Researcher: Which surface of the target, a putative 5'(3')-deoxyribonucleotidase, does this 65-residue minibinder cover?

Modeller: A patch of helices and neighbouring loops, which the binder meets with its first two helices. All structures and outcomes here come from computation, and none is measured.

Researcher: The target sequence is MKKSIAVDMDGVLADVETHFLNWYNEKNAAHLQRRDIKGKTEAEAFPKPGIVREYASTKGFFSSVPLMPNAVEGLKILNEHFDVFIVSAAMEFPQSLVEKRDWLEMHFPFIHWQQIVFCGSKRVISTDFMIDDHPKNLNPFKGTGLLFEAFHNVDIPHNNRVKSWQEILQYFKLSSS

The starting binder is MLSSSDYYRIQTLISQIFRNADGEDKEILREIAKAIEEIWQEGIEVDEEAVKALIKMLEEILKKQ

The two are predicted to dock like this:
Amino acid sequence: MKKSIAVDMDGVLADVETHFLNWYNEKNAAHLQRRDIKGKTEAEAFPKPGIVREYASTKGFFSSVPLMPNAVEGLKILNEHFDVFIVSAAMEFPQSLVEKRDWLEMHFPFIHWQQIVFCGSKRVISTDFMIDDHPKNLNPFKGTGLLFEAFHNVDIPHNNRVKSWQEILQYFKLSSS
Amino acid sequence: MLSSSDYYRIQTLISQIFRNADGEDKEILREIAKAIEEIWQEGIEVDEEAVKALIKMLEEILKKQ
Repeated sequence: MKKSIAVDMDGVLADVETHFLNWYNEKNAAHLQRRDIKGKTEAEAFPKPGIVREYASTKGFFSSVPLMPNAVEGLKILNEHFDVFIVSAAMEFPQSLVEKRDWLEMHFPFIHWQQIVFCGSKRVISTDFMIDDHPKNLNPFKGTGLLFEAFHNVDIPHNNRVKSWQEILQYFKLSSS
Repeated sequence: MLSSSDYYRIQTLISQIFRNADGEDKEILREIAKAIEEIWQEGIEVDEEAVKALIKMLEEILKKQ
């Protein structure tokens, strides 16, 4: 029986950090860089208040989010060895639901719709593992959590931090190099 | 170098077309999206006129749906 893994979308499959920066810089004629948001909370990261919530509520934001490096091949390998479930707290931004479903179908066609979980709270998720970029989802999780590094969590200690899909595969001993 | 605005426009157009496409057309759209993703991730140089032509072609396809 394969072990199960809950895999986050935003910050794990979908490069929302890059997307927020690019949208902000274009809409504001600005030159904000990754170092300018590093270590800040999502609420504090941008010079204008409410940027993250504003963009996450905007039609089209999630349709065009770039992929995290190596996410497609990494998830494909993981899906061959585990019962993978994509878990996103997408109910917070209802307009994102169709955008996120379509985005997954386009980029990850090997993921069946029954493997997709859109929710409000992740506390009901009882998989063996969870990969997420937010400690609030991992702290109450009873299985083994992997914290995917993101700008807002760089200073937060965690037992199983990963910085890339290569490190996820290494953790599970699935990398061939 | 593919600009971020061209990248986002292309991926948004592909996503909109993809929603109503049949299975064969969906596979073509995935191949286009994959190629654009590789260009953007790896910083591959692209002809700006070719990029604008792709955007126009995708806009025309979406209009016909």

Each candidate mutates the parent, the best design so far. Take Y to F at position 7, in helix 1, where the tyrosine rests on target P66. Is it predicted to bind worse?

Modeller: No, far better, and it becomes the parent. F7 still rests on P66, while binder Y8 loses that contact. The hydroxyl may have been costly to bury, though the contacts hardly explain so large a gain.

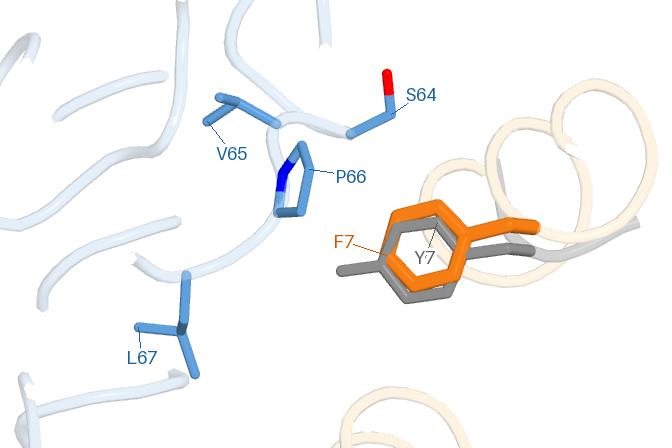
Y to F at position 7 near target P66, with the old side chain gray, the new one orange and target residues blue. Throughout, dashed lines are the polar contacts of just the one model drawn; a bond that most other predictions lack is treated as absent in the text.

Researcher: Sort F to L at position 7, replacing that ring on P66: stronger, weaker or unchanged?

Modeller: Predicted much weaker, with no reliable placement of the binder to read contacts from. Proline may favor a flat aromatic partner.

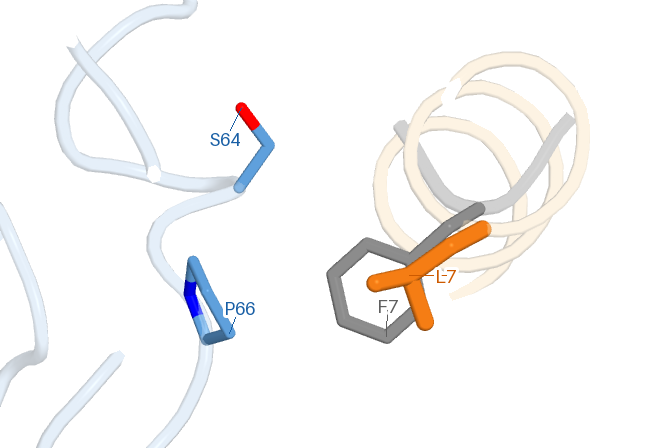
F to L at position 7, near target S64 and P66.

Researcher: Binder W40, in helix 2, grazes target T18, N22 and P66. Is binding lost with W to L at position 40?

Modeller: Yes, predicted binding declines. L40 only brushes P66, so it probably covers too little of this surface.

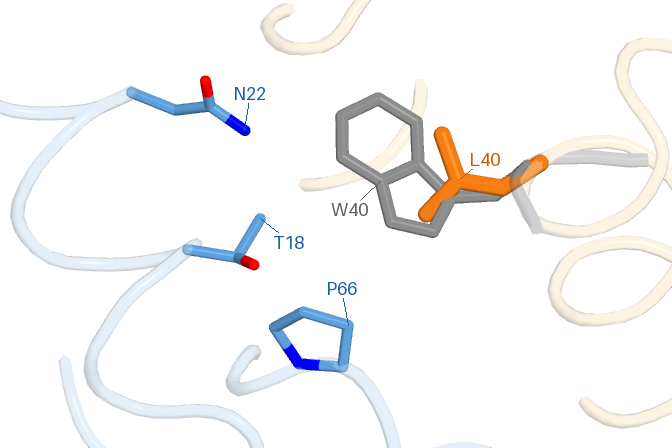
W to L at position 40, near target T18, N22 and P66.

Researcher: Binder S15, in helix 1, just reaches target S63. What does S to L at position 15 do to the interaction?

Modeller: It tightens it in the prediction, giving a new parent. L15 nestles against target S63, D102, W103 and M106, apparently filling a partly hydrophobic hollow that serine left open.

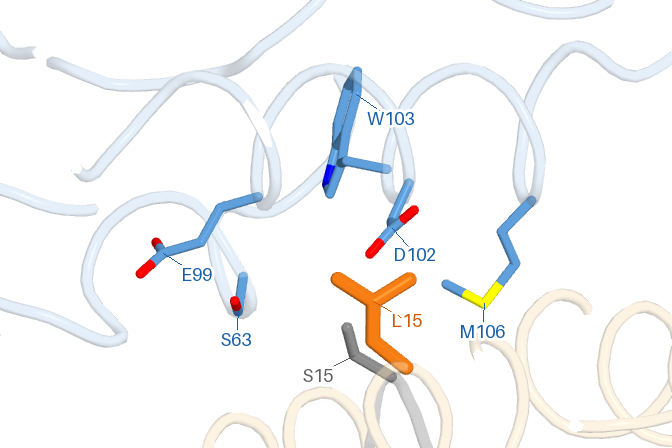
S to L at position 15, near target S63, D102, W103 and M106.

Researcher: Binder K64, in helix 3, has no lasting target contact. Will K to R at position 64 bind worse?

Modeller: No, about equally in the prediction, so the parent stays. Arginine finds no stable partner on the target either.

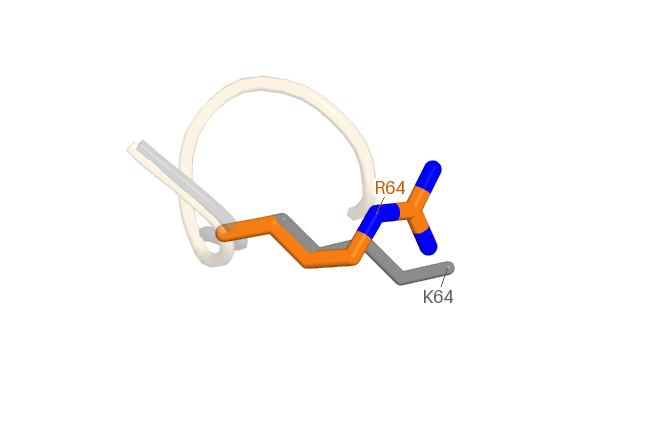
K to R at position 64, with no target residue close enough to draw.

Researcher: How would you class L to N at position 15, where leucine meets target S63, D102, W103 and M106?

Modeller: As a far weaker predicted binder. N15 hydrogen-bonds to S63 but leaves the other three, and binder Q11 picks up target S64. A polar contact seems poor compensation for the lost hydrophobic packing.

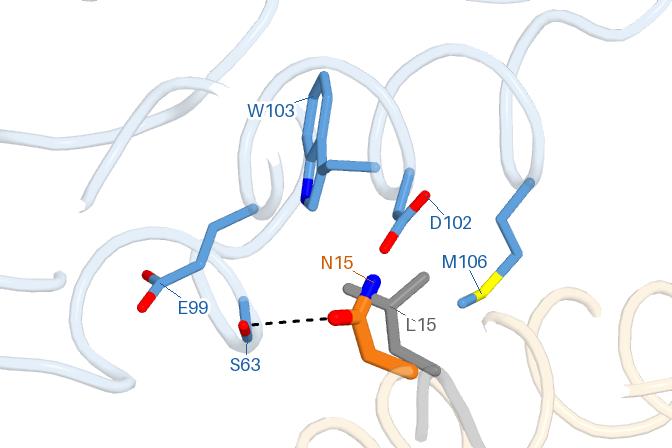
L to N at position 15, near target S63, W103 and M106.

Researcher: Does W to F at position 40 cost binding, given tryptophan's light touch on target T18, N22 and P66?

Modeller: No, predicted binding is preserved, and the parent keeps W40. F40 lies against P66. Since leucine fared worse, an aromatic ring may be what counts.

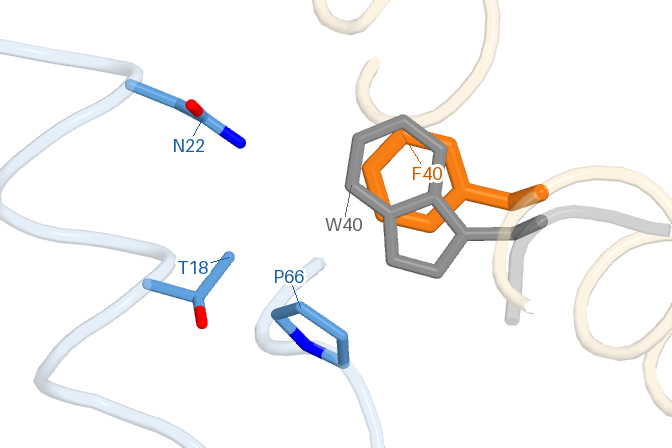
W to F at position 40, near target T18, N22 and P66.

Researcher: Binder R19, in helix 1, forms a salt bridge with target D102. Say what R to E at position 19 does.

Modeller: It greatly loosens the modelled interaction. E19 puts a negative charge beside D102, and the two probably repel.

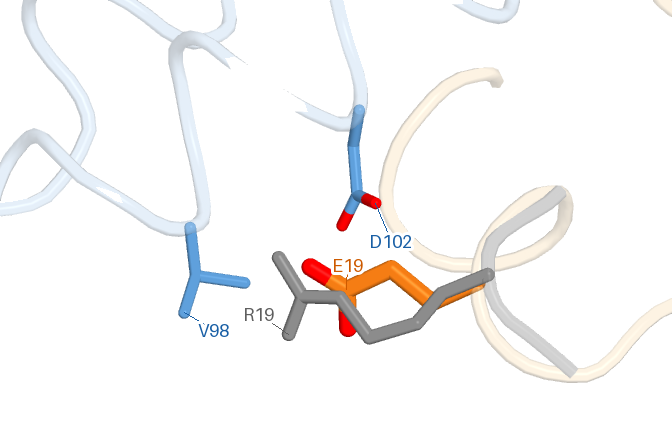
R to E at position 19, near target V98 and D102.

Researcher: Take Y to R at position 8 with Q to R at position 41. Y8 hydrogen-bonds to target H19 and N22 and also touches W23 and S64; Q41 hydrogen-bonds to target L67's backbone. Does this candidate bind worse?

Modeller: No, it is predicted to bind better and becomes the parent. R8 lies against H19 and S64 and forms a salt bridge with target E26, while R41 keeps the backbone bond. Binder Q11, E37 and W40 gain contacts with target S64, P66 and T18, respectively. The charge pairing may help, but neither mutation can be credited alone.

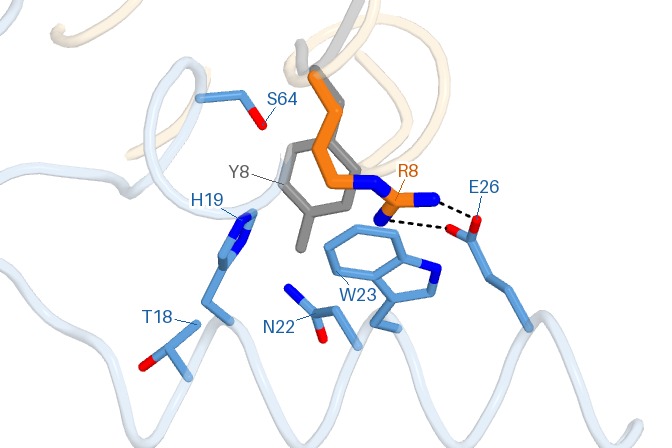
Y to R at position 8, near target H19, N22, E26 and S64.

Researcher: Binder S4, early in helix 1, touches and hydrogen-bonds to target N22. Is S to L at position 4 stronger, weaker or the same?

Modeller: Much weaker, as computed. L4 still touches N22 but cannot hydrogen-bond through its side chain, suggesting this polar edge prefers a small polar residue.

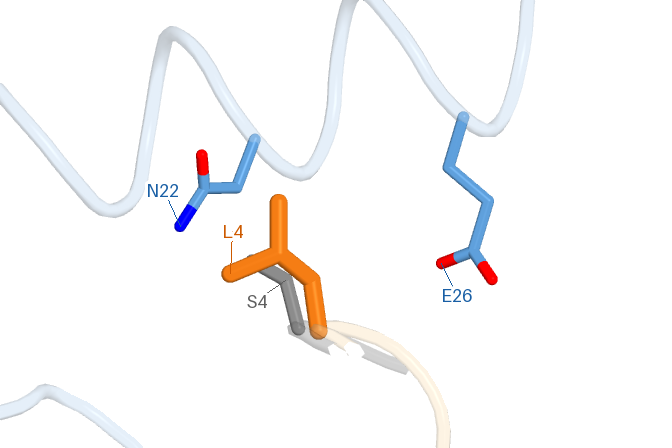
S to L at position 4, near target N22 and E26.

Researcher: Is binding lost with R to G at position 19, replacing the salt-bridge partner of target D102?

Modeller: No, it is predicted to hold, and the parent stays. G19 scarcely reaches D102, and binder I14 loses target M106. The bridge looks dispensable, so glutamate's penalty probably came from repulsion.

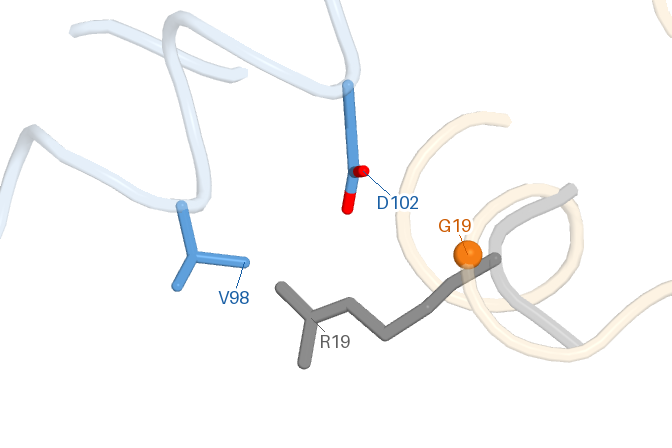
R to G at position 19, near target V98 and D102.

Researcher: Binder A33, in helix 2, sits against target M106. What does A to P at position 33 do?

Modeller: It loosens the predicted interaction. P33 keeps that contact, but binder I14 loses M106 and S4 loses its hydrogen bond to target N22. Proline lacks a backbone NH and may distort the helix.

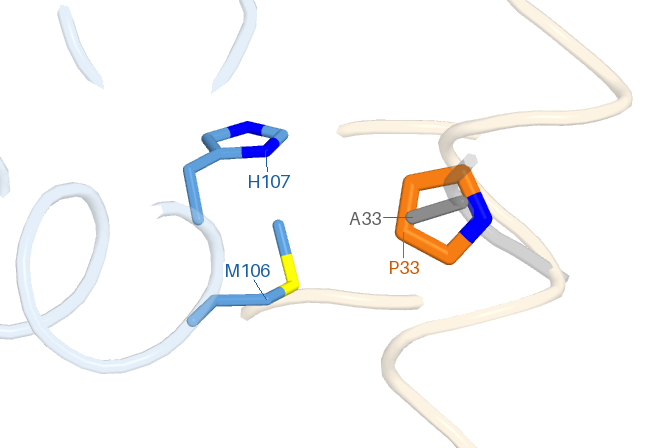
A to P at position 33, near target M106 and H107.

Researcher: Will L to Y at position 15, where leucine contacts target S63, D102, W103 and M106, bind worse?

Modeller: Yes, worse in the prediction. Y15 meets S63, E99 and D102 but misses W103 and M106. Binder I14 and A33 also lose M106, and R8 loses target S64. The ring seems too large for the hollow.

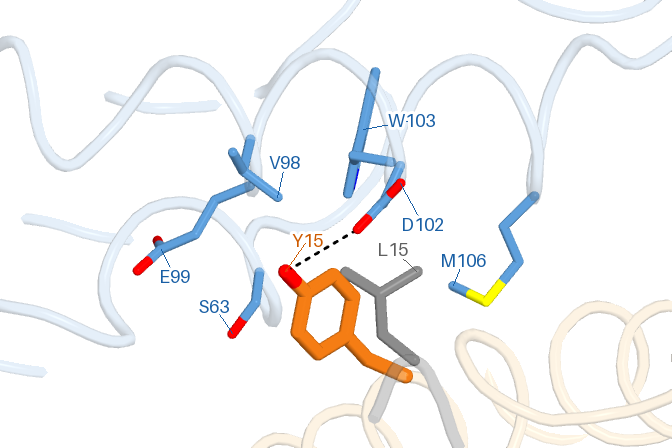
L to Y at position 15, near target S63, E99, D102, W103 and M106.

Researcher: Binder R41, in helix 2, hydrogen-bonds to target L67's backbone. Is R to M at position 41 stronger, weaker or unchanged?

Modeller: No real change is predicted, so R41 stays. M41 trades the bond for packing on target P69. Binder E37 shifts from target P66 to H107, and W40 loses T18 and P66. The new contacts may offset the losses.

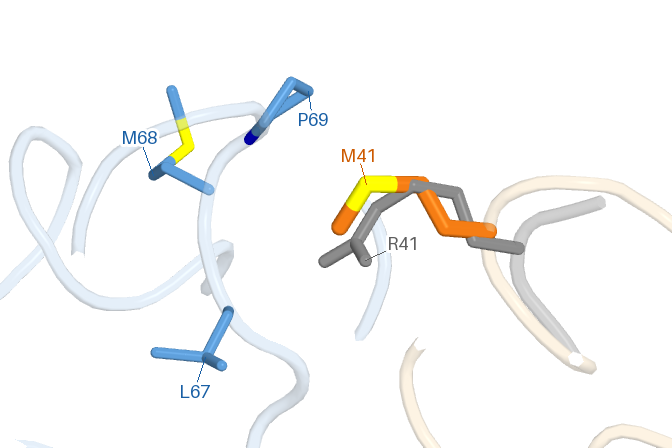
R to M at position 41, near target L67 and P69.

Researcher: Binder K26, in helix 2, forms a salt bridge with target E105. Does K to I at position 26 cost binding?

Modeller: Yes, modelled binding drops. I26 makes no persistent target contact, binder A33 loses target M106, and E37 loses P66. The charge pair probably helps hold helix 2 in place.

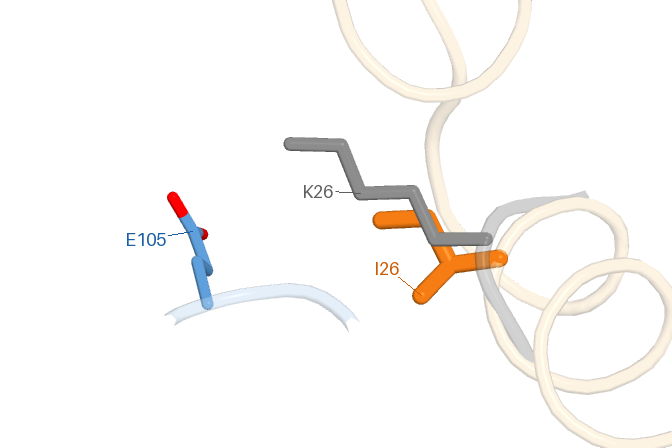
K to I at position 26, near target E105.

Researcher: What does L to F at position 15 do, in leucine's place against target S63, D102, W103 and M106?

Modeller: It weakens the predicted interaction. F15 keeps all four and adds target E99, but binder A33 loses M106. As with tyrosine, the extra bulk may nudge the binder away.

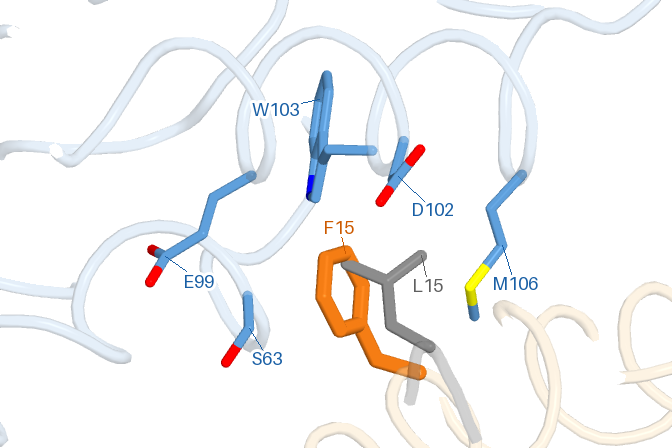
L to F at position 15, near target E99, W103 and M106.

Researcher: Take K to R at position 26 with R to M at position 30. K26 pairs with target E105; R30 hydrogen-bonds to the backbone of E105 and M106 and lies against M106 and P109. Is binding worse?

Modeller: Yes, it is expected to be worse. R26 keeps the salt bridge, M30 keeps the packing without the hydrogen bonds, and binder E37 loses target P66. The missing bonds are a plausible cause, but neither mutation is isolated.

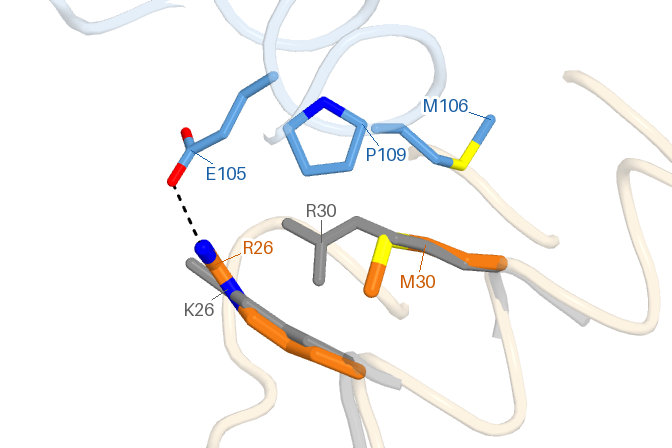
K to R at position 26 and R to M at position 30, near target E105, M106 and P109.

Researcher: Binder F18, in helix 1, covers target E105 and M106. Does F to N at position 18 make it stronger, weaker or no different?

Modeller: Weaker, by prediction. N18 touches only M106. Binder R30 and A33 lose their packing on M106, and R30 loses its bond to E105's backbone. The ring probably supports this whole cluster.

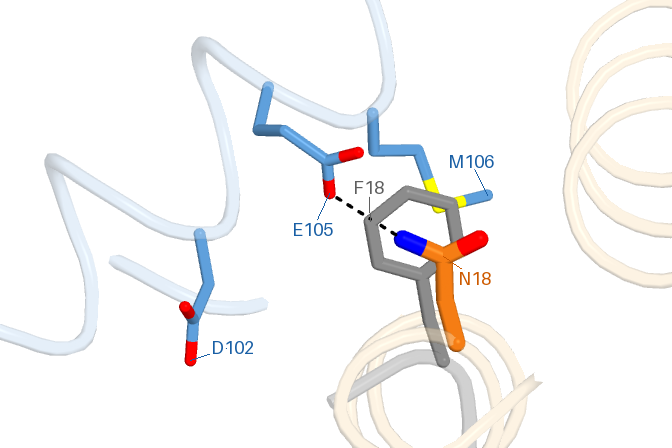
F to N at position 18, near target E105 and M106.

Researcher: Which design is best overall?

Modeller: The one carrying F7, R8, L15 and R41, predicted to bind far better than the start, with a confidently modelled interface: MLSSSDFRRIQTLILQIFRNADGEDKEILREIAKAIEEIWREGIEVDEEAVKALIKMLEEILKKQ

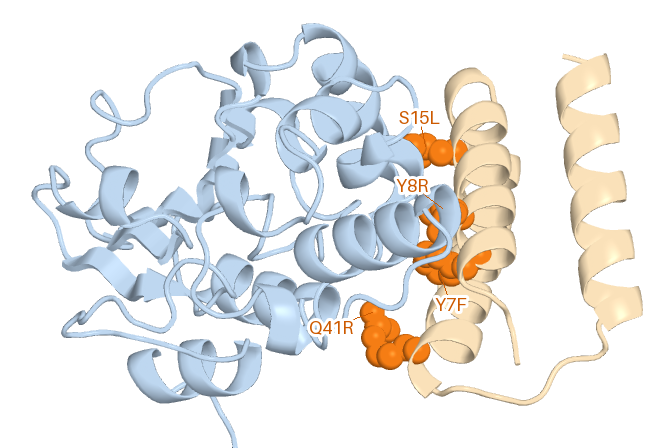
The final complex, with the target pale blue, the binder pale orange and side chains that differ from the start as orange spheres.

Researcher: What does this target want from a binder?

Modeller: The predictions favor nonpolar packing on two patches. Target P66 suits aromatic rings: F at binder position 7, and W or F at 40. Around target W103 and M106, they favor L at 15, F at 18 and A at 33.

Around these, they favor binder S4 bonding to target N22 and K26 pairing with E105. R8 beside target E26 and R30 on the backbone of E105 and M106 look useful, though each is changed only alongside another residue. Position 41 accepts R or M, and 19 accepts R or G.

They disfavor a negative charge at 19 beside target D102, leucine at 4, 7 or 40, small polar or aromatic residues at 15, asparagine at 18, isoleucine at 26 and proline at 33.